Client: The target is a bacterial UPF0033 domain-containing protein, with this sequence: MVNLIVDAKGLACPLPIVKAKKGIDSLEAGQIMEVLTTDKGSMKDFQAWVHQTKHELIEAKEDQGVFTFTVKKRS

The starting minibinder is: DNEEKKELYKKISKIIEKIKEKLKKKGSDKGDDKAKKIIVIYIERIAEKAPSKDERSLEFIIRILNSLPNKSFKDEEYIETLEFLLSLISQ

Co-folded model of the target and the binder:
Amino acid sequence: MVNLIVDAKGLACPLPIVKAKKGIDSLEAGQIMEVLTTDKGSMKDFQAWVHQTKHELIEAKEDQGVFTFTVKKRS
Amino acid sequence: DNEEKKELYKKISKIIEKIKEKLKKKGSDKGDDKAKKIIVIYIERIAEKAPSKDERSLEFIIRILNSLPNKSFKDEEYIETLEFLLSLISQ
Repeated sequence: MVNLIVDAKGLACPLPIVKAKKGIDSLEAGQIMEVLTTDKGSMKDFQAWVHQTKHELIEAKEDQGVFTFTVKKRS
Repeated sequence: DNEEKKELYKKISKIIEKIKEKLKKKGSDKGDDKAKKIIVIYIERIAEKAPSKDERSLEFIIRILNSLPNKSFKDEEYIETLEFLLSLISQ
């Protein structure tokens, strides 16, 4: 169940992860955010970001230039 | 070892100086003086806290910082990016 969708398509680094951080700060622990991006560096950036913040990256996929990241907020 | 972290500190310092130089070039705009002061305060804080961070964190911080000198970001986007970095480095 996705609790928040953040549309960051068309934005260049670092704005997609900046918007993702703002989105997940509005959530409670265990809630799920989906982020849409088109920036080619997003896969690397989101993997690094969730690793450092201890959030869970449930899914990361790319389809026709659109990246979708499903992130579960941890404590 | 410390040798790789020293190189990362050098990179951070160079990027910060580039940001400061770009702020001087854009200093002719009215009403921007408050935003420039905030940006300088934030980048100085990032530099101050960087030595306490591990190599992986520094590499991520460098990637984000390196995106700033080459972009025509609005003042809000600069400040938001720096606040993001400060939140990471304070953890």

Consultant: All the structures and outcomes we discuss are computed, not measured.

Client: How does the binder fare with F60→Y + T81→I?

Consultant: It scores level with the starting design, which remains the incumbent, our best so far. F60, on binder helix 3, rests against the target's I17, D45, A48 and W49, whereas tyrosine only grazes I17 and Q52. On helix 4, isoleucine keeps T81's contact with target P14 and adds L15, while binder K71 gains a hydrogen bond to the target's C13 backbone. The gains and losses may cancel.

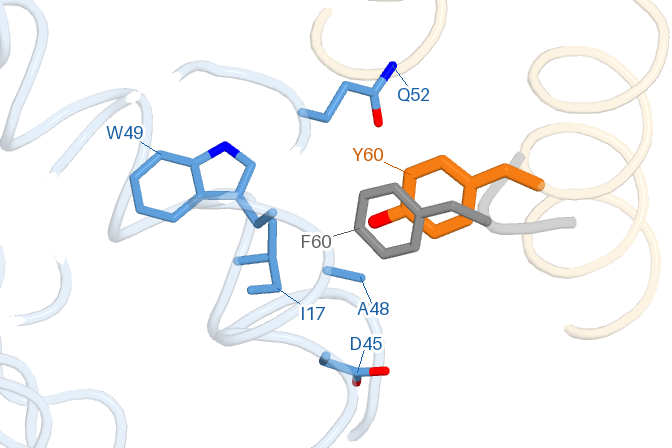
F60→Y is shown with the old side chain gray, the new one orange, and target residues I17, D45, A48, W49 and Q52 blue. In every panel, a dashed line is a polar contact in that particular model; the text goes by what most predictions agree on, which may be fewer bonds.

Client: What about F73→Y + L88→I?

Consultant: Predicted affinity is essentially unchanged, so neither swap is kept. Binder loop position 73 has no lasting target contact with either ring. On helix 4, leucine and isoleucine both just brush the target's W49, Q52 and T53.

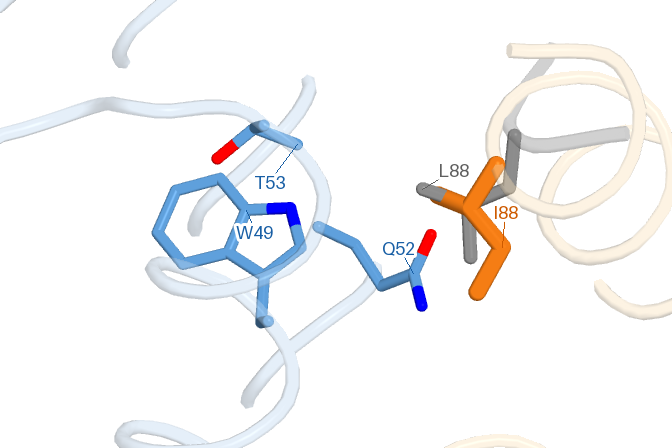
L88→I is shown beside target W49, Q52 and T53.

Client: And F60→Y + E77→R?

Consultant: That mutant scores far below the incumbent. It has no reliable docked arrangement, so its contacts are unknown. E77, on binder helix 4, lies against target L15, and arginine reverses its charge. Tyrosine also brings a hydroxyl to F60's largely nonpolar site. Either could contribute.

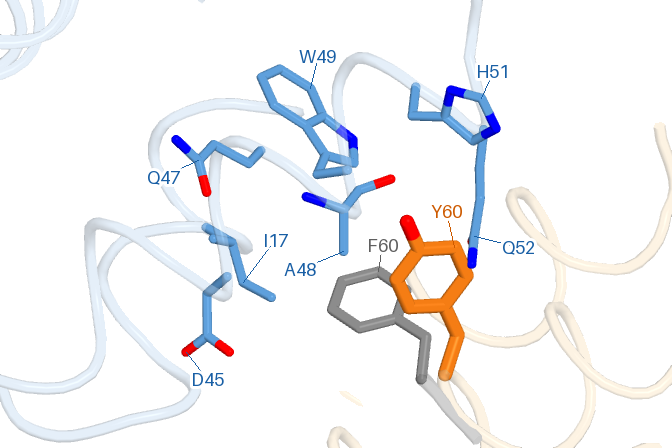
F60→Y is overlaid on the incumbent's pose, near target I17, D45, A48 and W49.

Client: What happens with F60→Y + F84→Y?

Consultant: It underperforms heavily in silico, and cannot be placed on the target with confidence. F84, on binder helix 4, nestles among the target's I17, V18, K21 and W49, sharing I17 and W49 with F60. Burying hydroxyls there without hydrogen-bond partners could be costly, though the swaps cannot be judged separately.

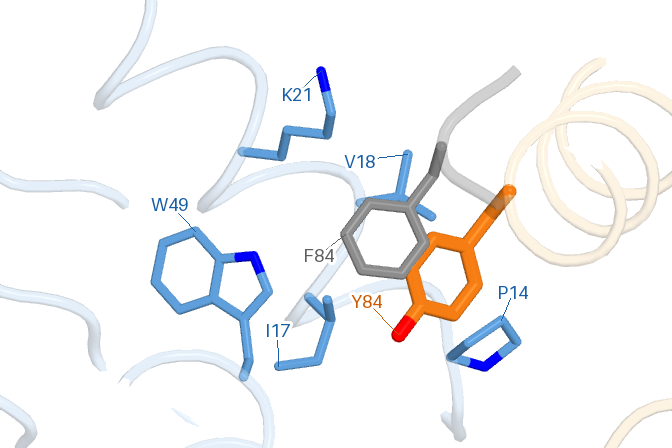
F84→Y is shown among target P14, I17, V18, K21 and W49.

Client: How does S57→D + F60→Y compare?

Consultant: Predicted affinity is lower, and the binding geometry is uncertain. S57, on binder helix 3, only skims target Q52. Aspartate adds a charge there, a turn away from the altered ring at 60. F60→Y was tolerated alongside T81→I, so its effect may depend on the accompanying swap.

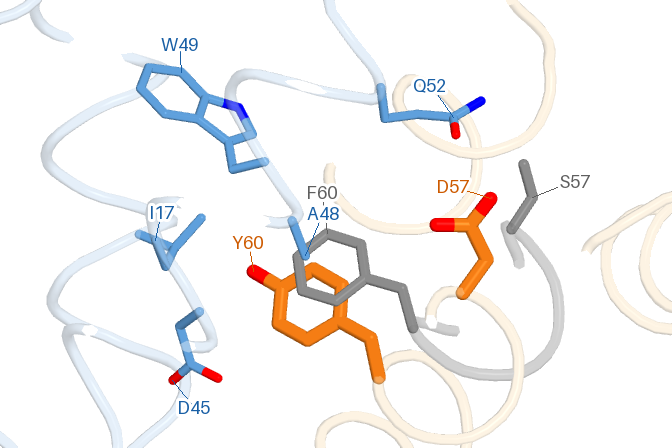
S57→D + F60→Y is shown with target I17, D45, A48, W49 and Q52.

Client: What does F60→N + R63→L do?

Consultant: The pair is predicted to be very harmful, leaving no trustworthy pose. R63, on binder helix 3, forms a salt bridge with target D45, which leucine cannot make. Asparagine replaces the ring against target I17, A48 and W49 with a small polar group. The likely problem is losing charge pairing and hydrophobic contact together.

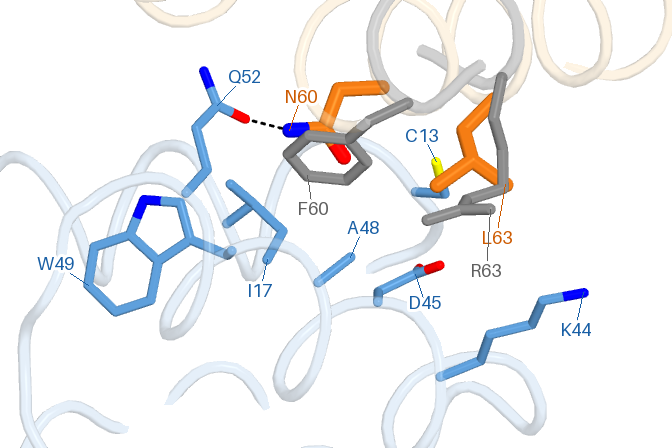
F60→N + R63→L is shown near target C13, I17, D45, A48 and W49.

Client: And E59→K + S67→G?

Consultant: Together they are predicted to be harmless but bring no gain, so the incumbent stays. Both sit on binder helix 3. Position 59 makes no persistent target contact with either charge. Glycine gives up S67's contact with target C13, which suggests that contact is dispensable here.

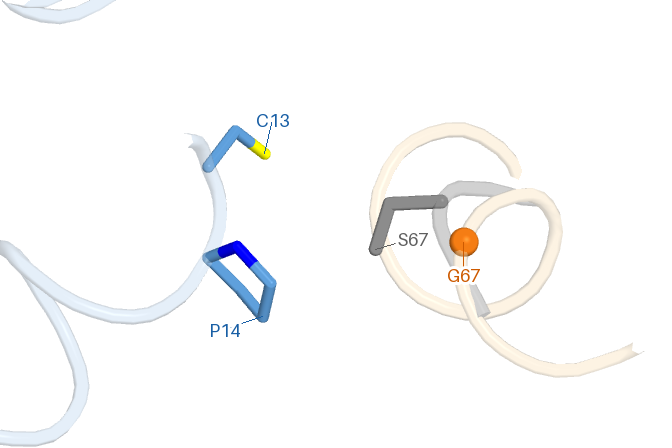
S67→G is shown beside target C13 and P14.

Client: Where does I64→L + F84→H land?

Consultant: It lands far below the incumbent in silico, with no dependable placement. I64, on binder helix 3, leans on target P14, and leucine stays hydrophobic but changes the branching. Histidine is smaller and more polar than F84, so it may suit the target's I17, V18 and W49 poorly. Neither swap is isolated.

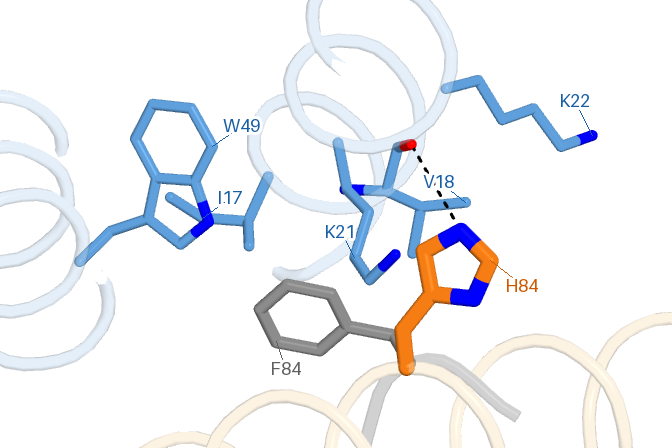
F84→H is shown among target I17, V18, K21, K22 and W49.

Client: What about K74→T + T81→S?

Consultant: This mutant outperforms the starting design in silico and becomes the incumbent, so both swaps carry forward. Binder loop position 74 has no stable target contact before or after. Serine at 81 still meets target P14, and binder L68 now reaches P14 too. Dropping threonine's methyl may let the surfaces settle differently, but the loop swap could also matter.

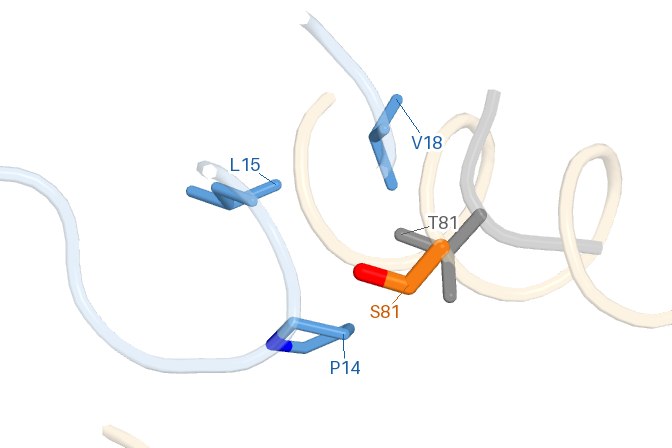
T81→S is shown with target P14, L15 and V18.

Client: How does R56→Q + F84→I fare?

Consultant: It scores below the new incumbent. On binder helix 3, glutamine still touches target H51 but loses R56's hydrogen bond to it, while binder D54 gains one. Isoleucine at 84 keeps target V18 and K21 but misses I17 and W49, and binder E77 leaves target L15. Binder F60 and S67 pick up target D45 and C13, respectively, but these gains may not make up for the missing ring's reach.

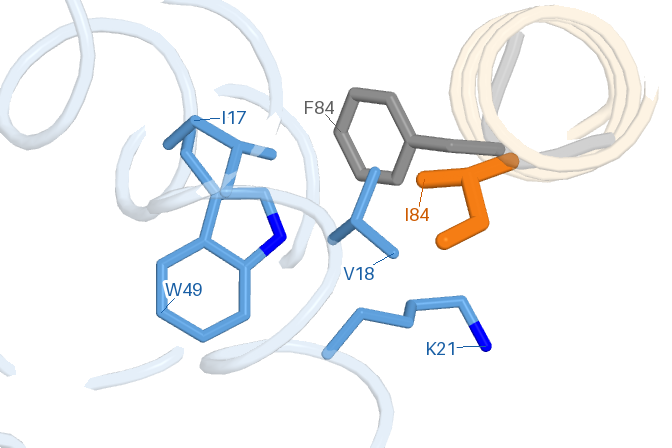
F84→I is shown with target I17, V18, K21 and W49.

Client: And F60→W + I64→T?

Consultant: Predicted affinity is much lower, and no convincing complex emerges. Tryptophan may be too bulky where F60 meets target I17, A48 and W49. Threonine offers target P14 less nonpolar surface than I64 does. Either or both could be responsible.

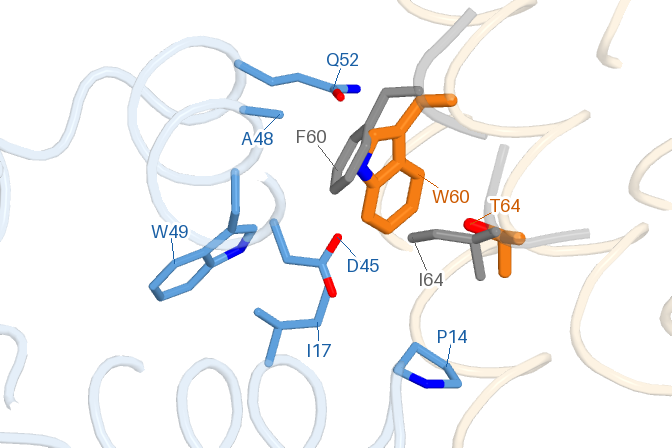
F60→W + I64→T is overlaid on the incumbent's pose, near target P14, I17, A48 and W49.

Client: What comes of E77→P + S87→L?

Consultant: The mutant underperforms by a wide margin in silico, and its docking is unresolved. Proline lacks a backbone NH and restricts the chain, so it could disturb binder helix 4 where E77 meets target L15. Farther along that helix, leucine puts a greasy group where S87 lightly touches the target's charged K21.

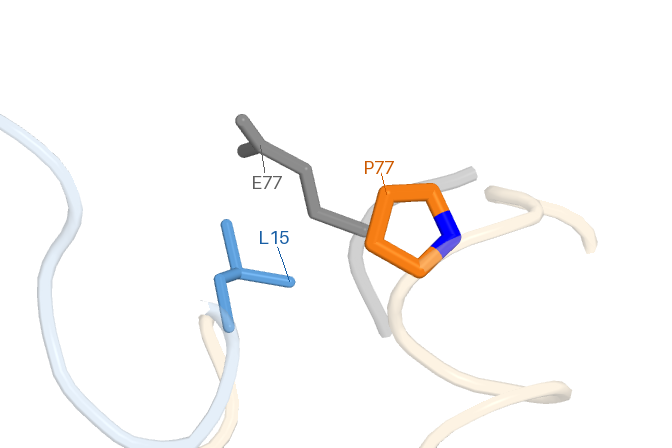
E77→P is shown beside target L15.

Client: How about F60→Y + F73→Y?

Consultant: These are predicted to be strongly harmful together, with no credible binding arrangement. In this incumbent, binder F73 lies against target P14 and L15, unlike when F73→Y was tolerated earlier. Both hydroxyls would therefore arrive at mostly nonpolar contacts, a plausible but unproven explanation.

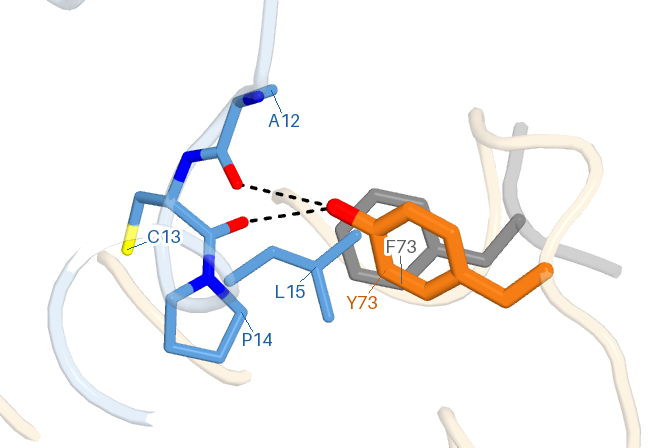
F73→Y is shown near target A12, C13, P14 and L15.

Client: What does F60→L + S87→D do?

Consultant: Predicted affinity is higher, making this the incumbent with both swaps kept. Leucine holds on to target A48 and W49 and trades I17 for D45, so position 60 need not be aromatic. D87 presses against target K21, which serine only brushed. Their opposite charges should suit each other, although no salt bridge is modelled.

Elsewhere, binder E59 gains a salt bridge with target K44, while binder R63 leaves that like-charged lysine and meets target C13. The hydrogen bond to target H51 passes from binder R56 to D54. With so much shifting, neither swap earns sole credit.

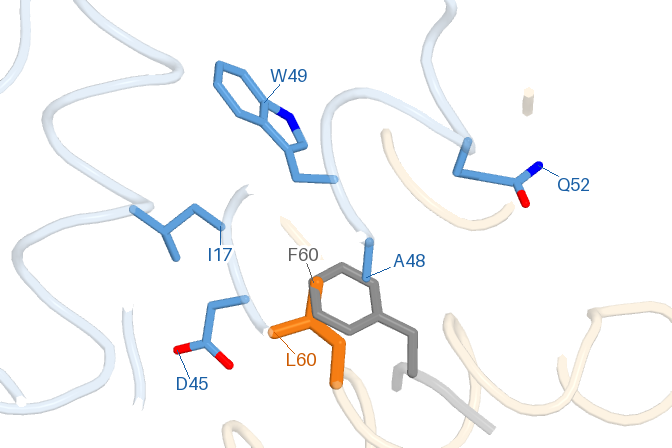
F60→L is shown with target I17, D45, A48, W49 and Q52.

Client: And E80→D + L88→M?

Consultant: It scores above the incumbent and replaces it, carrying both helix 4 swaps forward. The shorter aspartate preserves E80's packing and salt bridge with target K22. Methionine keeps L88's contacts with target W49 and Q52 and extends to T53, perhaps through its longer, flexible chain. Binder E77 regains target L15, while binder F73 and Q91 lose target P14 and Q52, respectively. The predicted gain belongs to the pair.

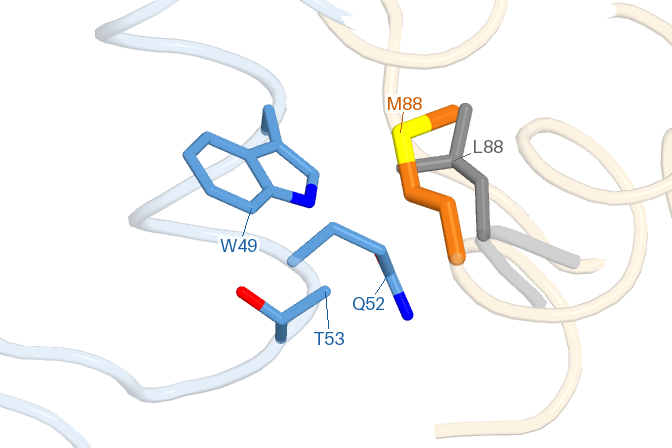
L88→M is shown beside target W49, Q52 and T53.

Client: What about R63→Q + F84→Y?

Consultant: This mutant falls far below the incumbent in silico and lacks a well-defined pose. Binder R63 now lies against target C13, G41 and D45 and forms salt bridges with D39 and D45, which neutral glutamine cannot replace. Tyrosine again adds a hydroxyl where F84 fits among target I17, V18, K21 and W49. Both are plausible liabilities.

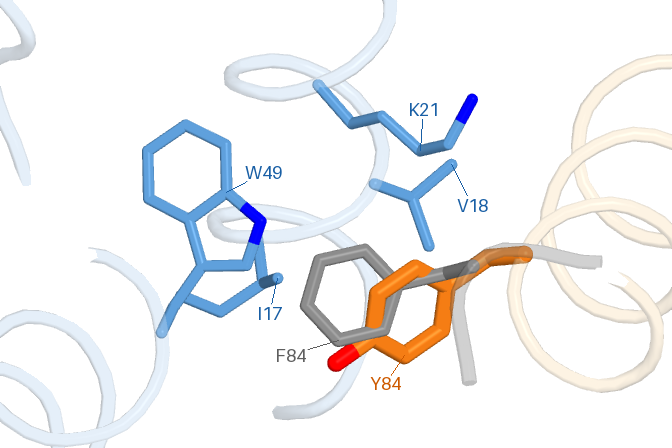
F84→Y is shown among target I17, V18, K21 and W49.

Client: Which design is best overall?

Consultant: The one carrying F60→L + K74→T + E80→D + T81→S + S87→D + L88→M. It scores far above the start, and its predicted interface is confident. Its sequence is: DNEEKKELYKKISKIIEKIKEKLKKKGSDKGDDKAKKIIVIYIERIAEKAPSKDERSLELIIRILNSLPNKSFTDEEYIDSLEFLLDMISQ

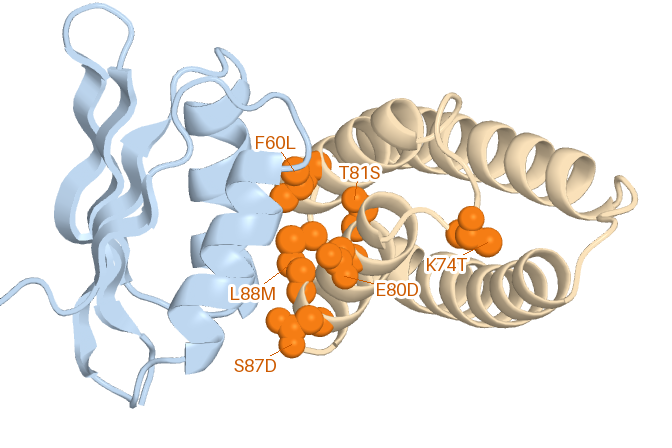
The whole final complex is shown with the target pale blue, the binder pale orange, and side chains that differ from the start as orange spheres.

Client: So what does this target want from a binder?

Consultant: The predictions favor a hydrophobic center, with binder L60 and F84 covering the target's I17, V18, A48 and W49. M88 extends it toward target Q52 and T53, and I64 rests on target P14, near which a small serine at binder 81 is accommodated.

Around that center they favor complementary charges: binder R63 against target D39 and D45, and binder D80 and D87 facing target K22 and K21. At the edges, binder E77 lies on target P14 and L15, and binder S57 and Q91 hydrogen-bond to target Q52 and R74, respectively.

They argue against replacing F84 with tyrosine, histidine or isoleucine, putting polar or bulkier side chains at 60, removing R63's charge, or exchanging I64 or E77. Tyrosine at 60 was tolerated only alongside T81→I. Because every mutant paired its swaps, these preferences are inferences rather than isolated effects.